The starting design is a 65-residue minibinder that lies against its target, a DUF6318 family protein from Nocardioides simplex, mainly through the first of two helices.

Target sequence: MGRLRWSWWVGRARARWRACVVALAVVLAGGGFSGCDGGSGSPSPSVRSPEVSVSGSPTGVADPSPALMVPVLPGAAKEASEEGARAFVGYYWELVNYAQATGDVRRLRRVSGPRCTACSDFTSRVLEQYQSGGRIIGGTNSVTIDDVREVTTNTASAFGFKVIATVSYDAQTILAQDGAQDRRSPGSEVFTAYLLWVDSKRWRLDVLQVASR

Starting binder: EEEEEEKKVNFSLFGFDLVEMIKDAIGLLAMIIAQAEEQGEDSDELEEILEELKDMLKEIKKEKQ

Structure prediction before any mutation:
Amino acid sequence: MGRLRWSWWVGRARARWRACVVALAVVLAGGGFSGCDGGSGSPSPSVRSPEVSVSGSPTGVADPSPALMVPVLPGAAKEASEEGARAFVGYYWELVNYAQATGDVRRLRRVSGPRCTACSDFTSRVLEQYQSGGRIIGGTNSVTIDDVREVTTNTASAFGFKVIATVSYDAQTILAQDGAQDRRSPGSEVFTAYLLWVDSKRWRLDVLQVASR
Amino acid sequence: EEEEEEKKVNFSLFGFDLVEMIKDAIGLLAMIIAQAEEQGEDSDELEEILEELKDMLKEIKKEKQ
């Protein structure tokens, strides 16, 4: 427990000054800006449930949906590079599709940072839907990477990336246990993701924001 | 003179979406905080600034209705 009282209590006036400095630095950084509506906006456009076989035959038939297969981390995502960041964002949205289709959010949580509220809001909503006996049908996401930019805070510590991606999604039905349906139209959203290369080994998505178009 | 300052601020921010600029600052700062935590560094001051930016964004959105 350190001596933090007066340096922190002086900080409200200094915090306003620092907020101005950070805002000015963002402006001076130039064309790196990619604005978005609501910093805490939900990134989840849809949730999708596994397909159900209705053949009436013995149940030896696996559900054929590609989103029921556990996504595999691509080899390119094992590199701390622009190509690695790009590959990881694609993988992240494969995990979103998998979570929607199966209700299994564990892998998605593992690659999400502890402060990513959009990540935890999404995974919590998926869990609640499945734990309540509902399911999610459709809403498969497809990702186009629009921009990838390394974020440097100083020369010795440049190991994060800002990625702008357009995520398109199919129509979705959120099906409650009692049969109530919430139908959602197809659409697209632009997302800004901030990634860190952590443990000198892997990507983690620490910030996810919906960008305004 | 003061009207010119207000106009100058409004013009520079009018050319860019103020909401989007503040959201970009929030995102970048949140990443810096996460990086500081990974390195075991104190991020409390940065977290205070982050909360002030979030409050500022909330106020701007409230004004725009």

Every structure and binding effect described here is computed, not measured.

On the first helix, Met31 and Gln35 rest on a strand surface around target Leu196, Lys23 hydrogen-bonds to target Gln209 and Val210, and Glu37 and Glu38 pair with target Arg115 and Arg204 respectively. The second helix lies along a target helix carrying Arg18, Ala19 and Val22. Each variant is compared with its parent, the best design so far, and all replacements are in the binder.

Once Glu20 goes to Asp, Lys23 to Tyr and Lys61 to Arg, the binder is predicted to grip far more loosely than the parent. No reliable placement emerges. Glu20 only grazes target Ser212 and Lys61 has no steady partner, so a bulky ring disturbing the hydrogen bonds at Lys23 is one possible cause.

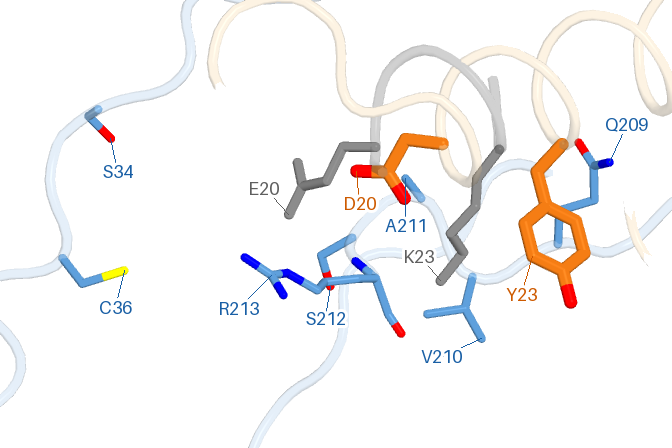
Lys23 to Tyr and Glu20 to Asp near target Gln209 to Arg213, with old side chains gray, new ones orange and target residues blue. In every panel, a dashed line is a polar contact in that particular model; some don't hold up in repeat predictions, and the text doesn't count them.

Predicted binding with Lys23 to Ser, Met31 to Ser and Asp42 to Phe worsens sharply, leaving no dependable pose. Asp42 has no steady contact, but Met31 sits among target Val151, Gly160, Tyr194 and Leu196. A small, polar serine would probably leave that hydrophobic patch uncovered, though the Lys23 replacement may contribute.

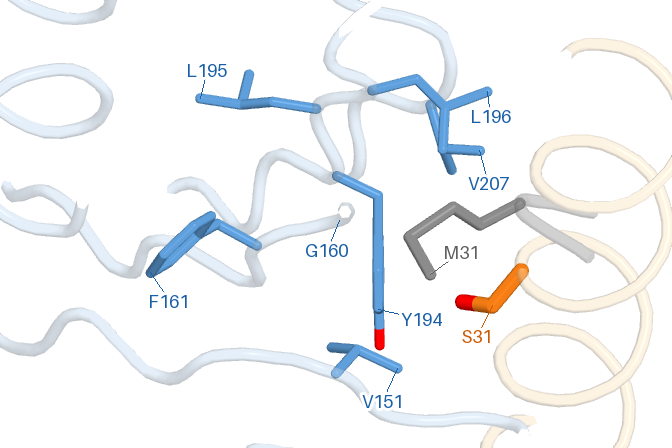
Met31 to Ser, laid onto the parent's pose, near target Val151, Tyr194 and Leu196.

If Glu38 were changed to Gln, Asp44 to Glu and Leu53 to Val, binding would probably be badly compromised. The binder finds no clear position. Glutamine gives up the charge that pairs with target Arg204, while valine, a poorer helix former, replaces a leucine brushing target Ala19. Either could matter.

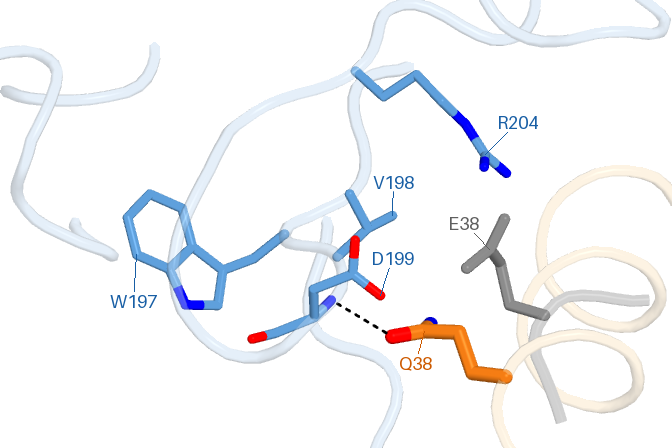
Glu38 to Gln beside target Val198, Asp199 and Arg204.

With Met31 to Ser, Ile33 to Gln and Glu38 to Tyr, the expected grip is much looser, and the placement is uncertain. This variant shrinks the central methionine, puts a polar group where Ile33 leans on target Arg115, and removes the salt bridge to target Arg204. Their effects cannot be separated.

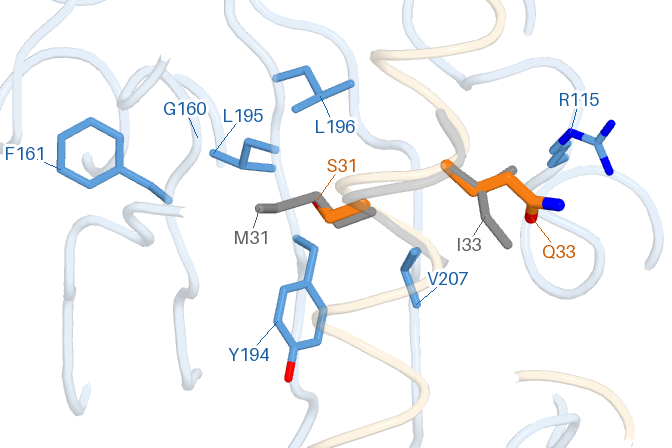
Met31 to Ser and Ile33 to Gln, laid onto the parent's pose, with target Arg115, Tyr194 and Leu196.

Modelled binding with Leu28 to Met and Ile33 to Glu falls steeply, without a settled pose. In the parent, Leu28 touches target Val26 and Ile33 touches target Arg115. Glutamate might seem suited to an arginine, but binder Glu37 and Glu47 already pair with it, so another acid may crowd like charges.

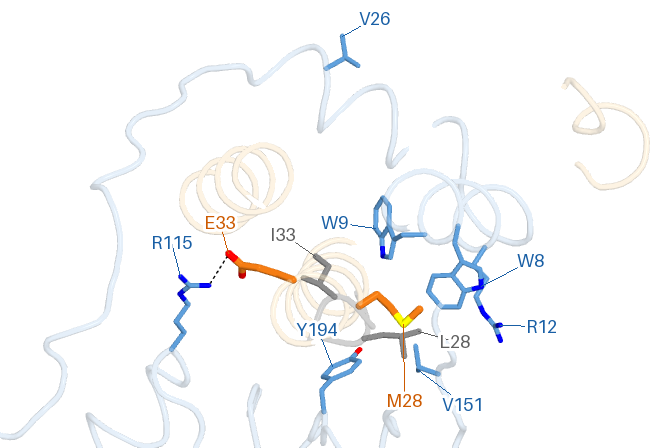
Leu28 to Met and Ile33 to Glu, with target Val26 and Arg115.

If Gln35 were changed to Met and Ser43 to Ile, binding would probably improve. Gln35 rests only on target Leu196, whereas methionine also reaches target Val151, Ala158 and Phe159, suggesting that this surface prefers a flexible hydrophobic chain to an amide. Ile43, in the loop, just grazes target Arg115. The pose shifts, and Met31 trades target Val151 for Leu195. Both replacements carry forward into the new parent.

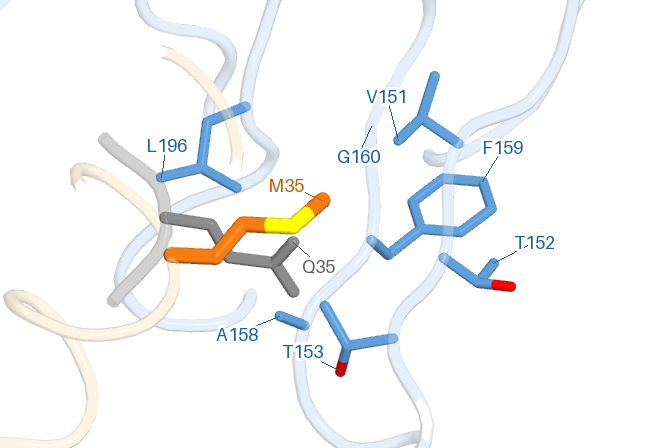
Gln35 to Met among target Val151, Ala158, Phe159 and Leu196.

Once Phe16 goes to Tyr, Glu41 to Pro and Glu48 to Arg, the binder is expected to hold far more loosely, with no trustworthy pose. Only Glu41 touches the target, faintly at Thr155, so the contacts explain little. Proline may constrain the loop between the helices.

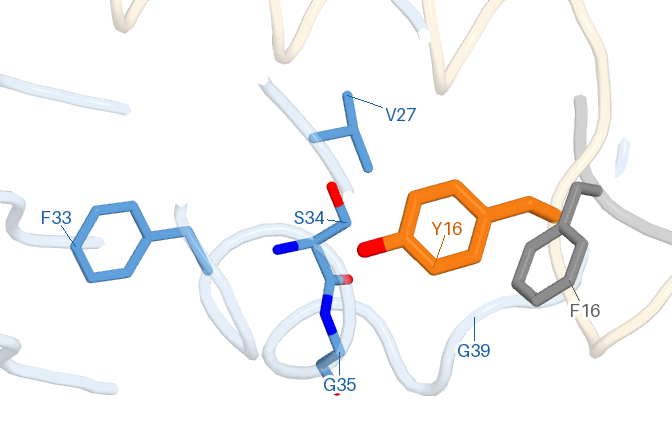
Phe16 to Tyr, laid onto the parent's pose, near target Val27 and Phe33.

Predicted binding with Ile26 to Val, Glu41 to Ile and Leu46 to Gln is much worse, and no stable placement appears. Ile26 and Glu41 only skim target Gln209 and Thr155, and Leu46 has no steady contact. The damage may lie within the binder, if Ile26 and Leu46 help hold its helices together.

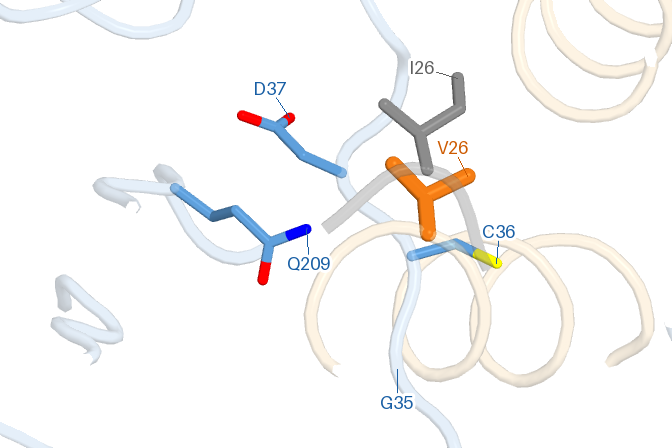
Ile26 to Val near target Cys36 and Gln209.

Changing Asp24 to Gly, Glu45 to Ala and Ile49 to Ala would probably compromise binding severely. The pose becomes uncertain. Alanine offers less surface where Ile49 meets target Ala15, and glycine may loosen the first helix at a position lightly touching target Lys162 and Tyr194.

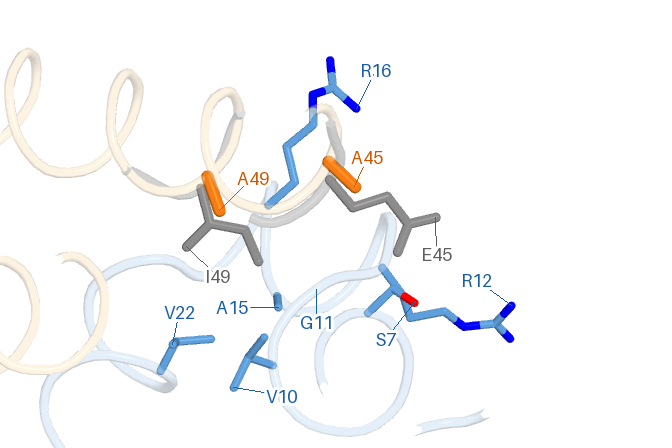
Ile49 to Ala and Glu45 to Ala, laid onto the parent's pose, near target Arg12, Ala15 and Val22.

With Asp17 to Asn, Asp24 to Leu and Met56 to Pro, the computed grip is far looser and no convincing pose remains. The original residues touch the target lightly at most, Met56 at target Cys20. Proline lacks the backbone hydrogen a helix needs, so a disrupted second helix is plausible.

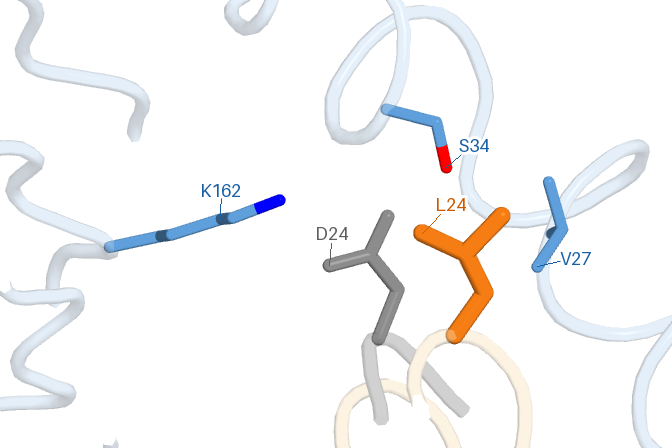
Asp24 to Leu, laid onto the parent's pose, near target Val27, Ser34 and Lys162.

Modelled binding with Glu41 to Leu, Leu46 to Pro and Met56 to Gln worsens greatly, again without a reliable placement. Little direct contact is at stake, which points toward the proline in the second helix. However, every variant replacing Glu41 has fared badly, so that loop position may matter too.

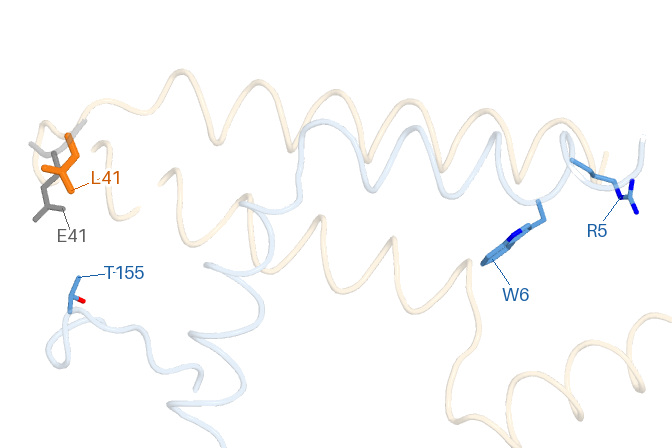
Glu41 to Leu near target Trp6 and Thr155.

If Leu28 were changed to Tyr, Glu37 to Gln and Glu47 to Ser, binding would likely suffer heavily. The binder has no clear seat. Both acids that pair with target Arg115 are gone, and a larger ring replaces the leucine against target Val26 and Phe33. Losing the charge pairing is a reasonable, unproven explanation.

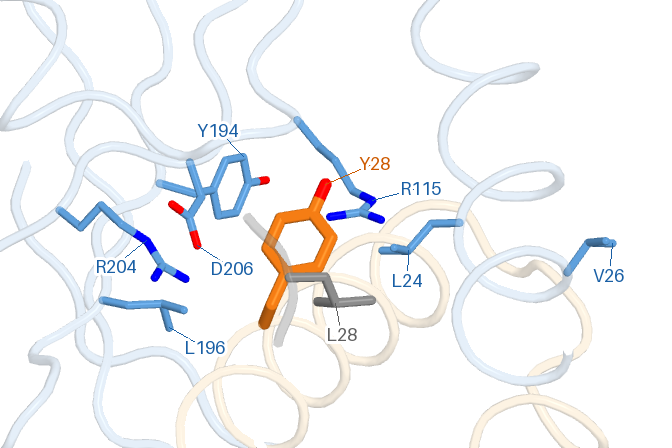
Leu28 to Tyr, with target Val26, Arg115 and Tyr194.

Once Met31 goes to Phe, Glu38 to Tyr and Asp55 to Glu, the binder is predicted to grip more tightly than the parent. Phe31 keeps target Tyr194, Leu195 and Leu196 and reaches Val151 and Asp206 in place of Gly160, as a broad ring might on a strand surface. Tyr38 stays against target Leu196 and Val198. It gives up the Arg204 salt bridge but hydrogen-bonds to the backbone of target Asp199, whose charge sat close to the old glutamate.

Position 55 makes no steady contact either way. As the pose shifts, Leu28 gains target Tyr194 and Met35 loses target Ala158. Tyr38 also appeared in a much poorer variant alongside Ser31 and Gln33, so its setting seems to matter. All three replacements carry forward.

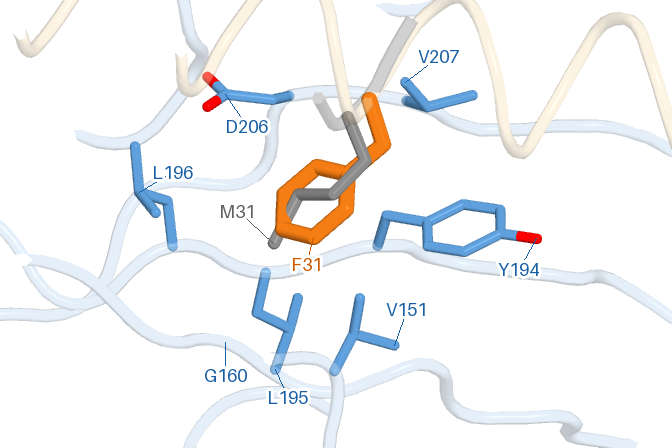
Met31 to Phe among target Val151, Tyr194, Leu195, Leu196 and Asp206.

Predicted binding with Glu20 to Lys, Ala34 to Val and Gln39 to Lys improves. Valine keeps alanine's contact with target Asp206 and adds Arg115, perhaps filling spare room. Lys39 lies against target Ser157 and Ala158 but drops glutamine's hydrogen bonds to Thr155 and Ser157, and Lys20 loses the hold on target Ser212.

The pose adjusts: Lys23 bonds to the backbone of target Arg213, Phe31 reaches target Val207, and Met35 gains target Val151 while leaving Leu196. Glu37 also loses its close packing with target Arg115. The benefit may come from this overall reseating, and the variant becomes the parent.

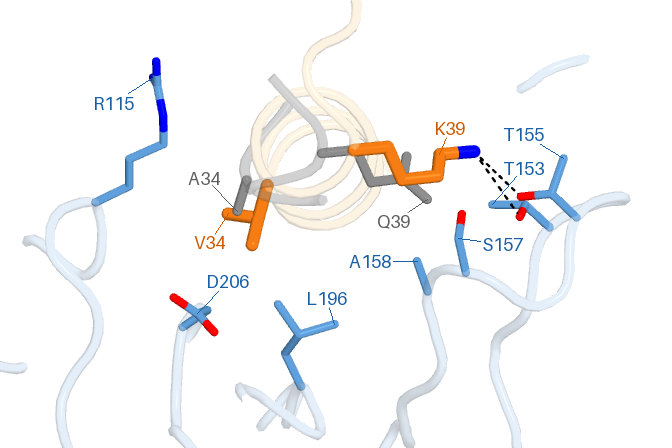
Gln39 to Lys and Ala34 to Val, with target Arg115, Ser157, Ala158 and Asp206.

If Ala25 were changed to Pro and Leu28 to His, binding would probably be greatly weakened. The binder takes a different pose, with His28 against target Val151 and Tyr194 instead of leucine's partner, Phe33. Position 25 has no steady contact before or after, so proline may act by distorting the first helix.

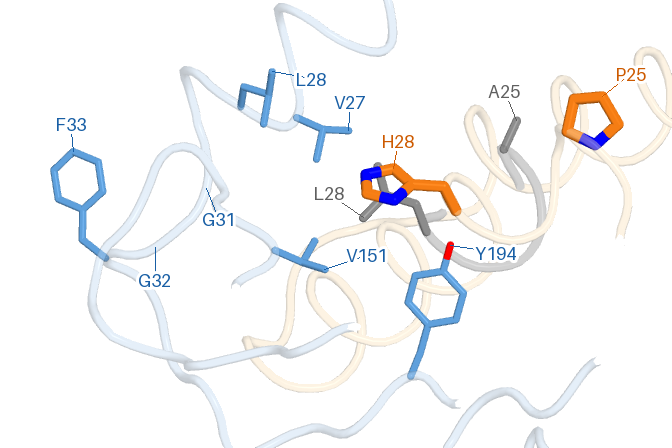
Leu28 to His and Ala25 to Pro near target Phe33, Val151 and Tyr194.

With Lys23 to Glu and Ala25 to Pro, the expected grip is much looser, and the pose again differs. Glu23 keeps the backbone hydrogen bond to target Gln209 but exchanges those to the Ala211 and Arg213 backbone for one to Ser212. Lysine's amine likely suits backbone carbonyls better than an acid does, though the proline could account for the loss.

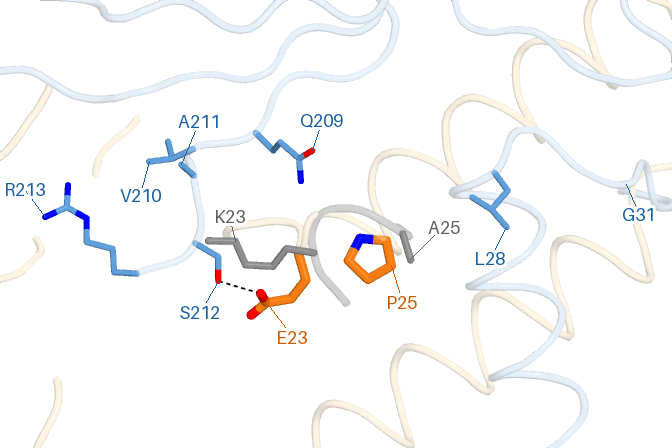
Lys23 to Glu and Ala25 to Pro near target Gln209 to Arg213.

Computed binding with Ala30 to Leu, Met35 to Phe and Tyr38 to Ile deteriorates sharply, leaving no credible pose. Leucine may be too large where Ala30 meets target Val207, and a rigid ring may fit target Val151, Thr153 and Ala158 less well than methionine. Isoleucine also lacks the hydroxyl that could bond to target Asp199.

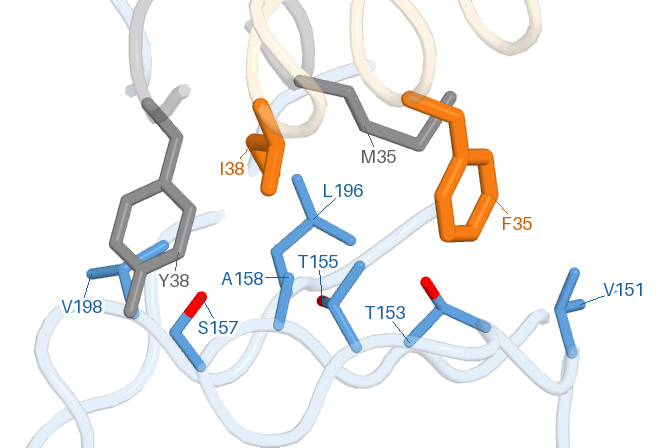
Met35 to Phe and Tyr38 to Ile, with target Val151, Ala158, Leu196 and Val198.

Changing Gly27 to Glu and Glu52 to Ala would probably impair binding severely. Glycine only skims target Tyr194, Val207 and Gln209, while glutamate presses against Thr192, Tyr194 and Gln209. The pose shifts and Lys23 loses its hydrogen bonds to target Gln209, Ala211 and Arg213, suggesting that the added bulk pushes the helix away. Ala52 also forfeits the salt bridge to target Arg18.

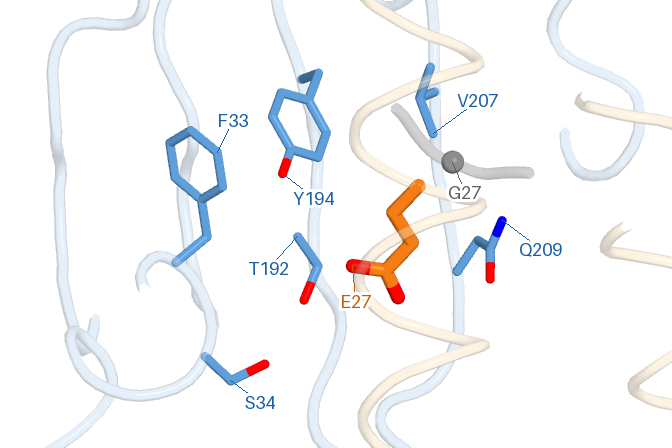
Gly27 to Glu beside target Thr192, Tyr194, Val207 and Gln209.

The best design overall combines Glu20 to Lys, Met31 to Phe, Ala34 to Val, Gln35 to Met, Glu38 to Tyr, Gln39 to Lys, Ser43 to Ile and Asp55 to Glu. It is predicted to bind far better than the start, with a confidently modelled interface.

Final binder: EEEEEEKKVNFSLFGFDLVKMIKDAIGLLAFIIVMAEYKGEDIDELEEILEELKEMLKEIKKEKQ

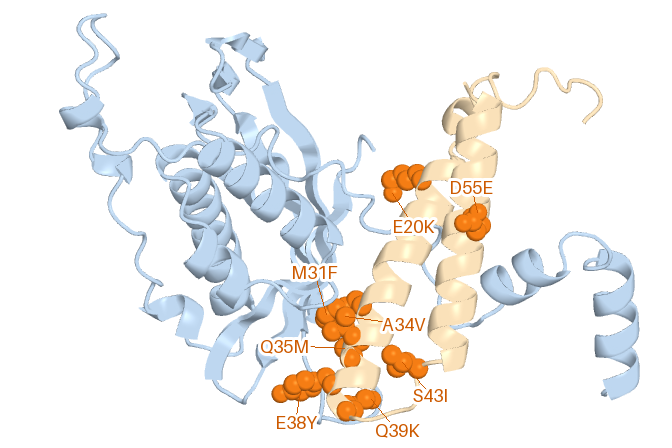
The final complex, with the target pale blue, the binder pale orange and side chains that differ from the start as orange spheres.

Since the replacements came in groups, individual preferences remain inferences. The predictions favor a hydrophobic first-helix face over the target's strands: an aromatic at 31 against Tyr194 and Leu196, a flexible methionine at 35 by Val151, valine at 34 by Asp206, and tyrosine at 38 to cover Val198 and bond to Asp199. Around this, they favor keeping binder Leu28 and Ile33 hydrophobic, Lys23 for the target backbone from Gln209 to Arg213, and acids at 37, 47 and 52 for target Arg115 and Arg18. They argue against serine at 31, extra bulk at 27 or 30, stripping those acids, and proline in either helix.